The target was a bacterial flavodoxin-like domain-containing protein. Its site lay along a β-strand and took in the neighboring helices and loops and the start of the chain.

Target sequence: MAQIDLVVGTVYGSAMLVAETLAEHLQQVGHVCQIFDEAVLEDIDASRFLLLITATTGQGDIPPNLQPLAAALADRAPYMKGWRYALIAMGDSSYEHFCGAGRQLDGLLQELGASALLPRLEIDATVDDEPEKVALAWLTGWENKL

Starting minibinder, 75 residues: MTLEFRFAPGKARAASQKLADLEVSDPRARAALLGFVVVRVGSQGTVYVSISSGDDAARREAERIVRDVLEAAQQ

Computed backbone of the complex, before any changes:
């Protein structure tokens, strides 16, 4: 049993649907979950597993509801060695900056010393019309390491 | 069913954590909530709790526990 913080960046709700689907599953298999839809740095903690799910706005940008956390990470540069996380980046491959928000955040967390449990998942809206099912299949492949 | 709880600025996250801590520490609360309850901390100090329990007795017990923790935290 792990405690899991699901941190969501969304514009149109698709990342929130993914987060809700994963949280429901994780609760069913015995984990304790909280979803943050406008997280600040004080919401997350190294004793809990960090699961980030973020959409990308049209120019590779981090969604507004995730920008406070991203800005705080960049500005305050907290020491994140010992933190564990996984990340789902959502995007549209027809755009120049495919999954740009997730890629930026993944890079920032690595720079701060956090440890990705596995390579980030990239979900392409032009390929996958049921992103929550893609995310769930991915999660079931590694959830035993929580 | 979705419950909403409004909190003073800065209190919603602590209140949600009290519920999560109870699930970890109290086997009876865990049995009542695990697999049935998803907690979301939203903007403007609101905590949303989705309860998906299949029967009325289980749903009412989950709701009672959630309200006991979160309403106490509103004070």
């Amino acid at each position: 049993m792990a405690q899991i913080d699901l941190v969501v960046g969304t514009v149109y709700g698709s990342a929130m649907l993914v987060a809700e689907t994963l949280a429901e599953h994780l609760q069913q298999v015995g984990h304790v979950c909280q979803i943050f839809d406008e997280a600040v740095l004080e919401d997350i903690d190294a004793s809990r597993f960090l699961l980030l799910i973020t959409a990308t706005t049209g120019q590779g940008d981090i969604p507004p509801n995730l920008q406070p956390l991203a800005a705080a990470l960049a500005d305050r540069a907290p020491y994140m060695k010992g933190w564990r996380y996984a990340l789902i980046a959502m995007g549209d491959s027809s755009y120049e900056h495919f999954c740009g928000a997730g890629r930026q955040l993944d890079g920032l967390l690595q720079e701060l010393g956090a440890s990705a449990l596995l390579p980030r998942l990239e979900i392409d809206a032009t390929v996958d019309d049921e992103p929550e099912k893609v995310a769930l299949a991915w999660l079931t492949g590694w959830e035993n390491k929580l | 069913m979705t419950l909403e709880f409004r909190f003073a600025p800065g209190k919603a996250r602590a209140a949600s954590q009290k519920l999560a801590d109870l699930e970890v520490s109290d086997p009876r609360a865990r049995a009542a909530l695990l697999g049935f309850v998803v907690v979301r901390v939203g903007s403007q100090g609101t905590v949303y709790v989705s309860i998906s329990s299949g029967d009325d007795a289980a749903r009412r017990e989950a709701e009672r526990i959630v309200r006991d923790v979160l309403e106490a935290a509103q004070q």

The binder's second strand paired with the backbone of target I35 and D37, while its first helix lay across target Q3, V32, Q34 and F36. All structures and changes in binding were computed, and none was checked by experiment. Each design was made from, and compared with, the best so far, called the reference.

## Design 1: S43G

Binder S43, in the second strand, rested against target E38 and hydrogen-bonded through its backbone to target D37. With S43G present, the binder's hold was predicted to tighten, and the substitution was kept. Glycine only grazed both residues, so the contacts did not explain the gain.

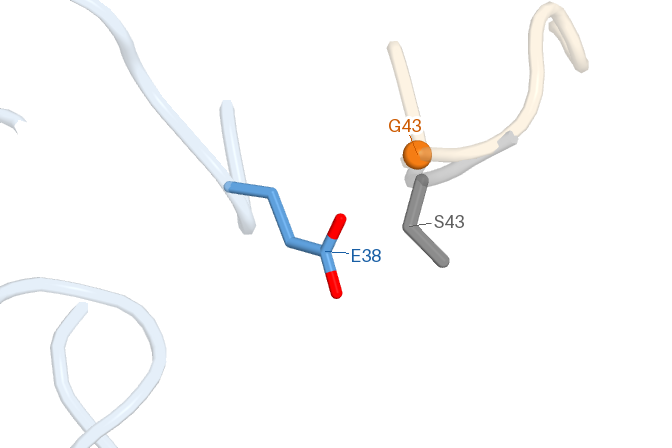
S43G beside target E38, with the old side chain in gray, the new in orange and the target in blue. These views use one predicted model apiece and draw its polar contacts as dashes; a bond that most other predictions lack is treated as absent in the text.

## Design 2: V38A

Binder V38, also in the second strand, leaned on A23 and E24 of a target helix. The V38A variant was predicted to lose affinity. No reliable model of the complex emerged, but alanine may have been too small to cover that surface.

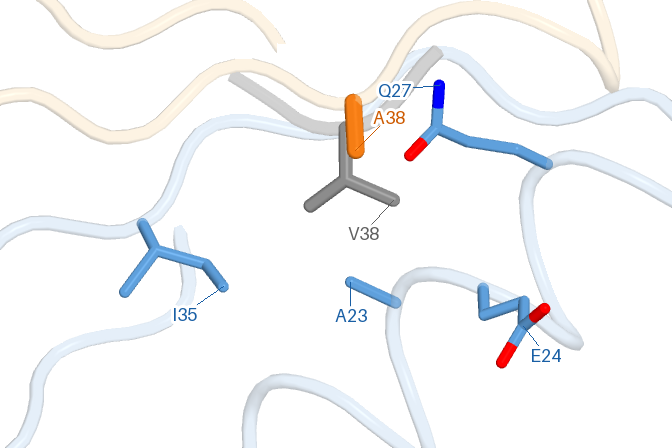
V38A with target A23, E24, Q27 and I35.

## Design 3: E23M

Binder E23, in the first helix, lay against target V32. Incorporating E23M boosted computed affinity, and the design became the reference. Methionine kept that contact and binder L34 joined it, although binder V38 left target A23. A nonpolar side chain probably suited the target valine better than a carboxylate did.

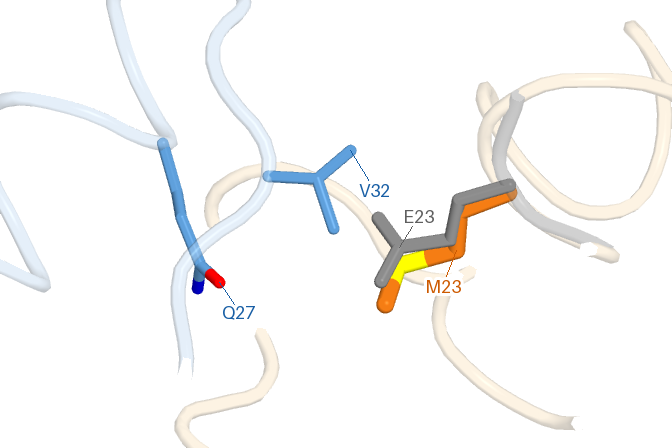
E23M with target Q27 and V32.

## Design 4: R13W

Binder R13, in the first helix, formed a salt bridge with target D5, hydrogen-bonded to target Q34 and the D43 backbone, and pressed against F36 and D43. With R13W, the modelled hold loosened greatly. The binder could not be placed with confidence, but tryptophan presumably could not reproduce arginine's polar network.

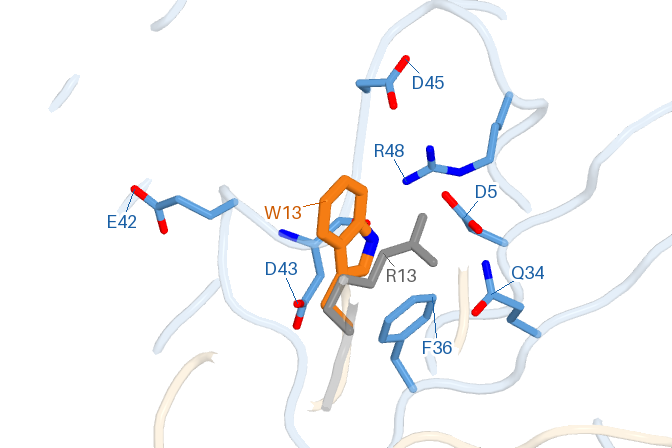
R13W with target D5, Q34, F36, D43 and R48.

## Design 5: L34Y

Binder L34, in a loop, nestled against target Q27, G30 and V32. The L34Y variant lost much of its predicted affinity. Tyrosine lay instead on target Q28, V29 and G30, hydrogen-bonding to the G30 backbone. That bond apparently did not make up for leucine's fit.

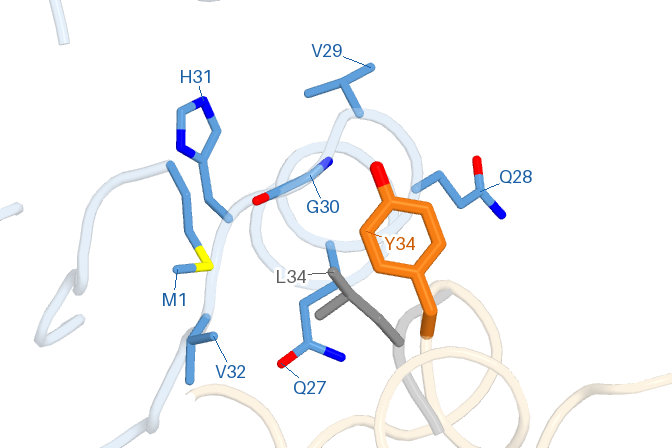
L34Y with target M1 and Q27 through V32.

## Design 6: A20W

Binder A20, in the first helix, only brushed target Q3, V32 and Q34. Incorporating A20W sharply reduced computed affinity and left no trustworthy structure. The space around alanine was probably too narrow for an indole ring.

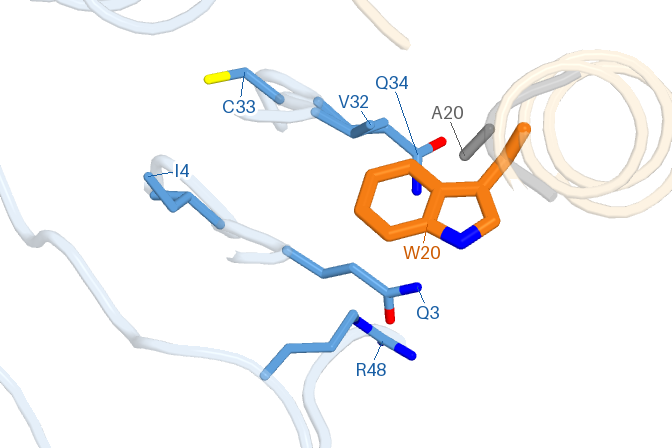
A20W with target Q3, V32, C33 and Q34.

## Design 7: R30N and V41I

Binder R30, in the second helix, touched target M1. Binder V41, in the second strand, paired with the backbone of target I35 and D37 and contacted F36. With R30N and V41I together, the predicted hold was far looser.

Asparagine scarcely reached target M1, and binder V24 lost target Q3. Isoleucine kept valine's contacts and added target Q34. The shorter side chain at position 30 was a plausible cause, but the two effects could not be separated.

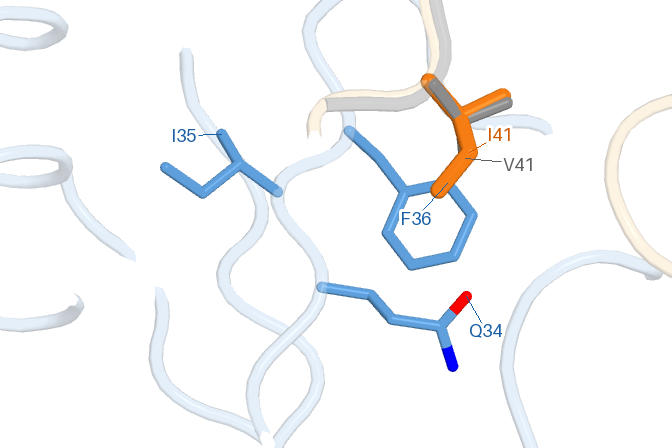
V41I with target Q34, I35 and F36.

## Design 8: V39D

Binder V39, in the second strand, shared a backbone hydrogen bond with target I35. The V39D variant was predicted to lose affinity. That bond survived and binder A20 met target Q34, but binder R30 lost target M1, and binder L34 lost target Q27 and V32. Aspartate favors strands less than valine does, and its charge may have been costly near an acidic target.

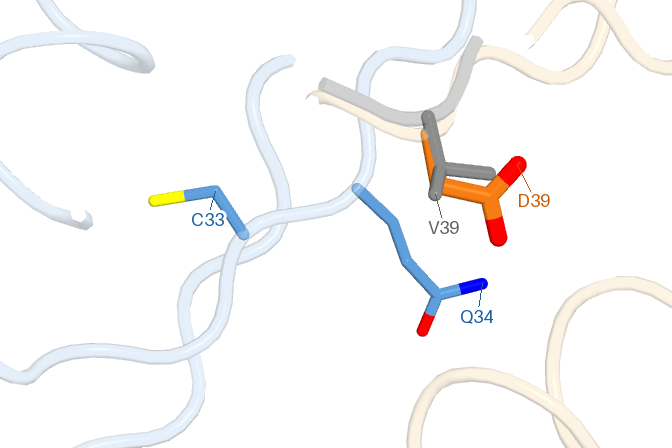
V39D with target C33 and Q34.

## Design 9: V41N

Binder V41 still paired with target I35 and D37 and rested on F36. Incorporating V41N greatly boosted predicted affinity, and it was carried forward. Asparagine preserved those contacts and added hydrogen bonds to target Q34 and the I35 backbone. Nearby, binder V39 gained target Q34, while binder V38 lost target E24. The amide probably satisfied polar groups that valine could not.

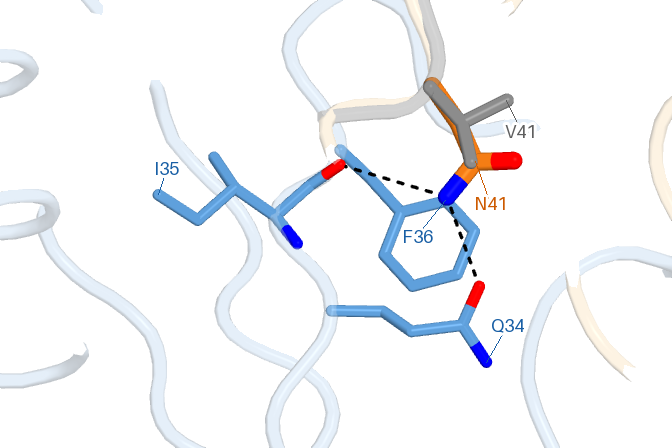
V41N with target Q34, I35 and F36.

## Design 10: L34F

Binder L34 sat against target Q27, G30 and V32. With L34F, the computed hold loosened markedly. Phenylalanine retained G30 and V32 but lost Q27, and binder V39 parted from target Q34. Together with the tyrosine result, this suggested that the spot suited a branched aliphatic side chain better than a ring.

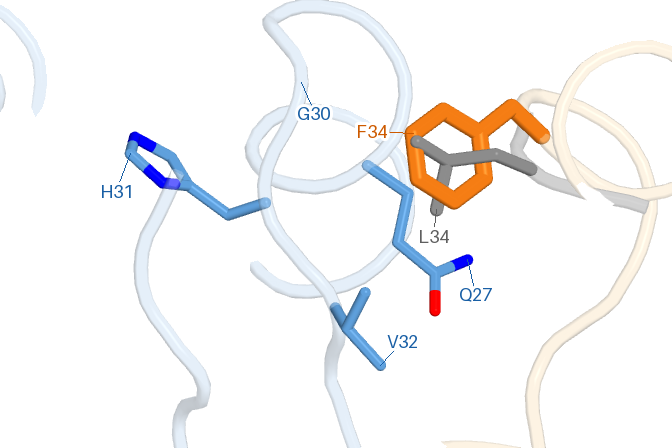
L34F with target Q27, G30, H31 and V32.

## Design 11: V37L and N41T

In the second strand, the backbone of binder V37 hydrogen-bonded to target Q27, while binder N41 engaged target Q34 through D37. The variant carrying V37L and N41T suffered a large predicted loss of affinity.

Leucine kept the Q27 bond. Threonine kept the strand pairing and F36 contact but lacked asparagine's additional hydrogen bonds. Binder S52 gained a bond to target E24, while binder L34 and V39 lost target V32 and Q34, respectively. The missing amide was a likely contributor, although neither substitution was tested alone.

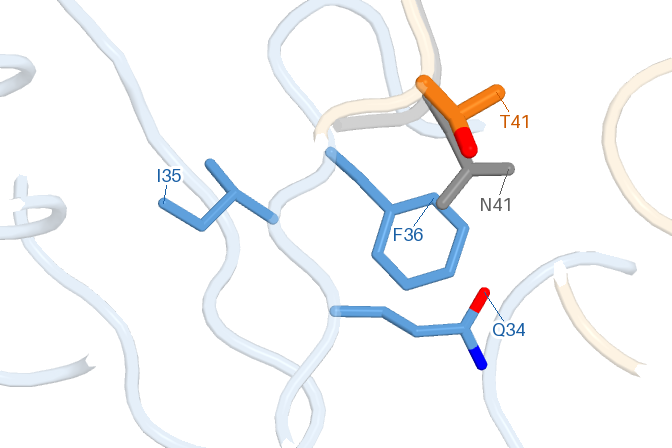
N41T with target Q34, I35 and F36.

## Design 12: R30L

Binder R30 lay against target M1. Incorporating R30L strongly reduced modelled affinity. Leucine still touched M1, but binder V24, L34 and R40 lost their packing against target M1, V32 and D37, respectively. The long arginine may have helped seat the wider interface.

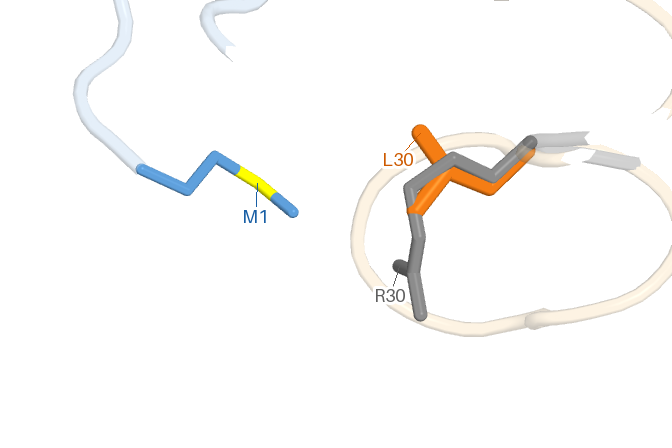
R30L with target M1.

## Design 13: R13E

In this reference, binder R13 contacted target F36 and D43 and hydrogen-bonded to the D43 backbone, close to the like charge of target R48. With R13E, the predicted hold became much looser. Glutamate kept the packing and formed a salt bridge with R48, but lost the backbone bond. Binder N41 also lost its extra bond to target I35, and binder V39 left target Q34. Repulsion from target D5 and D43 probably outweighed the new ion pair.

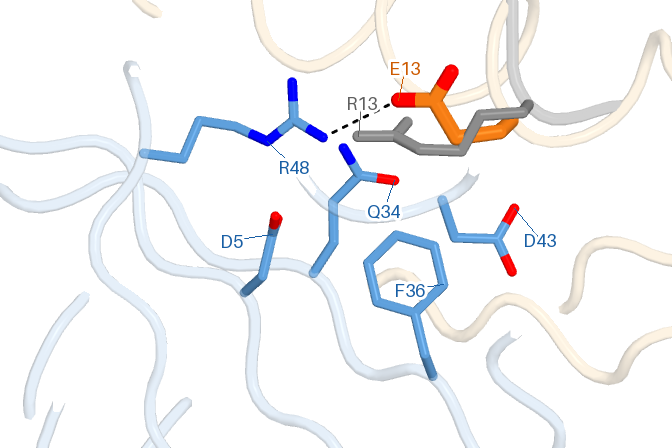
R13E with target D5, Q34, F36, D43 and R48.

## Design 14: R13K

R13K preserved the positive charge of binder R13, which lay against target F36 and D43. The variant was predicted to lose a great deal of affinity. Lysine kept F36 and the bond to the D43 backbone but no longer packed against D43, and binder V39 lost target Q34. Charge alone seemed insufficient without arginine's broad, flat guanidinium group.

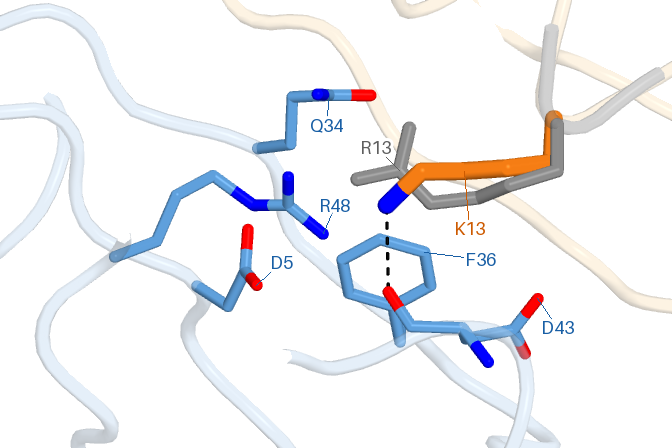
R13K with target D5, Q34, F36, D43 and R48.

## Design 15: S16T

Binder S16, in the first helix, hydrogen-bonded to target Q34. Incorporating S16T reduced computed affinity. Threonine kept the bond, and binder R13 gained polar contacts with target D5 and Q34, but binder V39 and R40 lost packing against target Q34 and D37, respectively. The added methyl may have crowded the site, though these mixed changes gave no clear explanation.

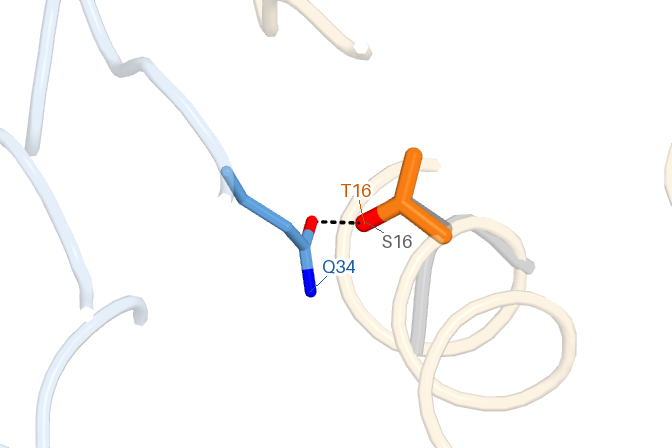
S16T with target Q34.

## Design 16: G35Y and V38F

Binder G35, in the loop before the second strand, hardly reached target Q27, and binder V38 now rested on target I35. With G35Y and V38F both present, the predicted hold tightened, and both were kept.

Tyrosine covered target Q27 and Q28 and hydrogen-bonded through its backbone to Q28, while phenylalanine lay on target E24 and Q27. The backbone of binder L34 gained a bond to target Q27, and binder R13 regained its salt bridge with target D5. Fuller coverage of the target helix probably helped, but neither ring could be credited alone.

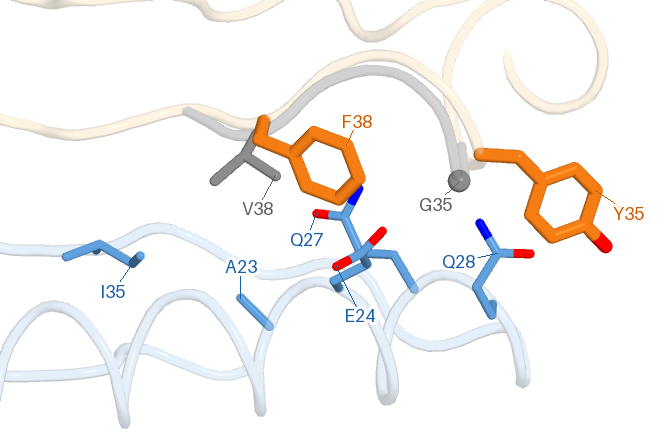
G35Y and V38F with target A23, E24, Q27, Q28 and I35.

## What the predictions favored

The best design was design 16, which carried E23M, G35Y, V38F, V41N and S43G and was predicted to bind far better than the starting binder.

Final sequence: MTLEFRFAPGKARAASQKLADLMVSDPRARAALLYFVFVRNGGQGTVYVSISSGDDAARREAERIVRDVLEAAQQ

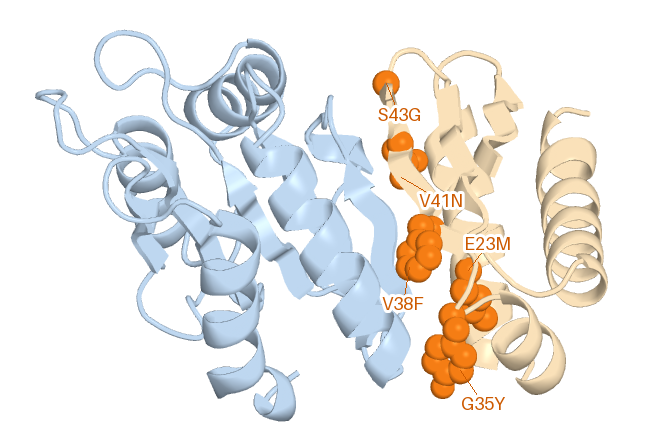
The final complex, with the target in pale blue, the binder in pale orange and side chains that differ from the start as orange spheres.

The predictions favored a binder strand paired with target I35 and D37 through positions 39 and 41, with asparagine at 41 adding hydrogen bonds and glycine at 43. Around it, they favored methionine at 23 and leucine at 34 against target V32, and the aromatic pair at 35 and 38 over the target helix. Arginine was preferred at 13, beside target D5, F36 and D43, and at 30, beside target M1.

They disfavored tryptophan, glutamate or even lysine at binder position 13, added bulk at 16 or 20, leucine at 30, rings at 34, alanine at 38 and aspartate at 39.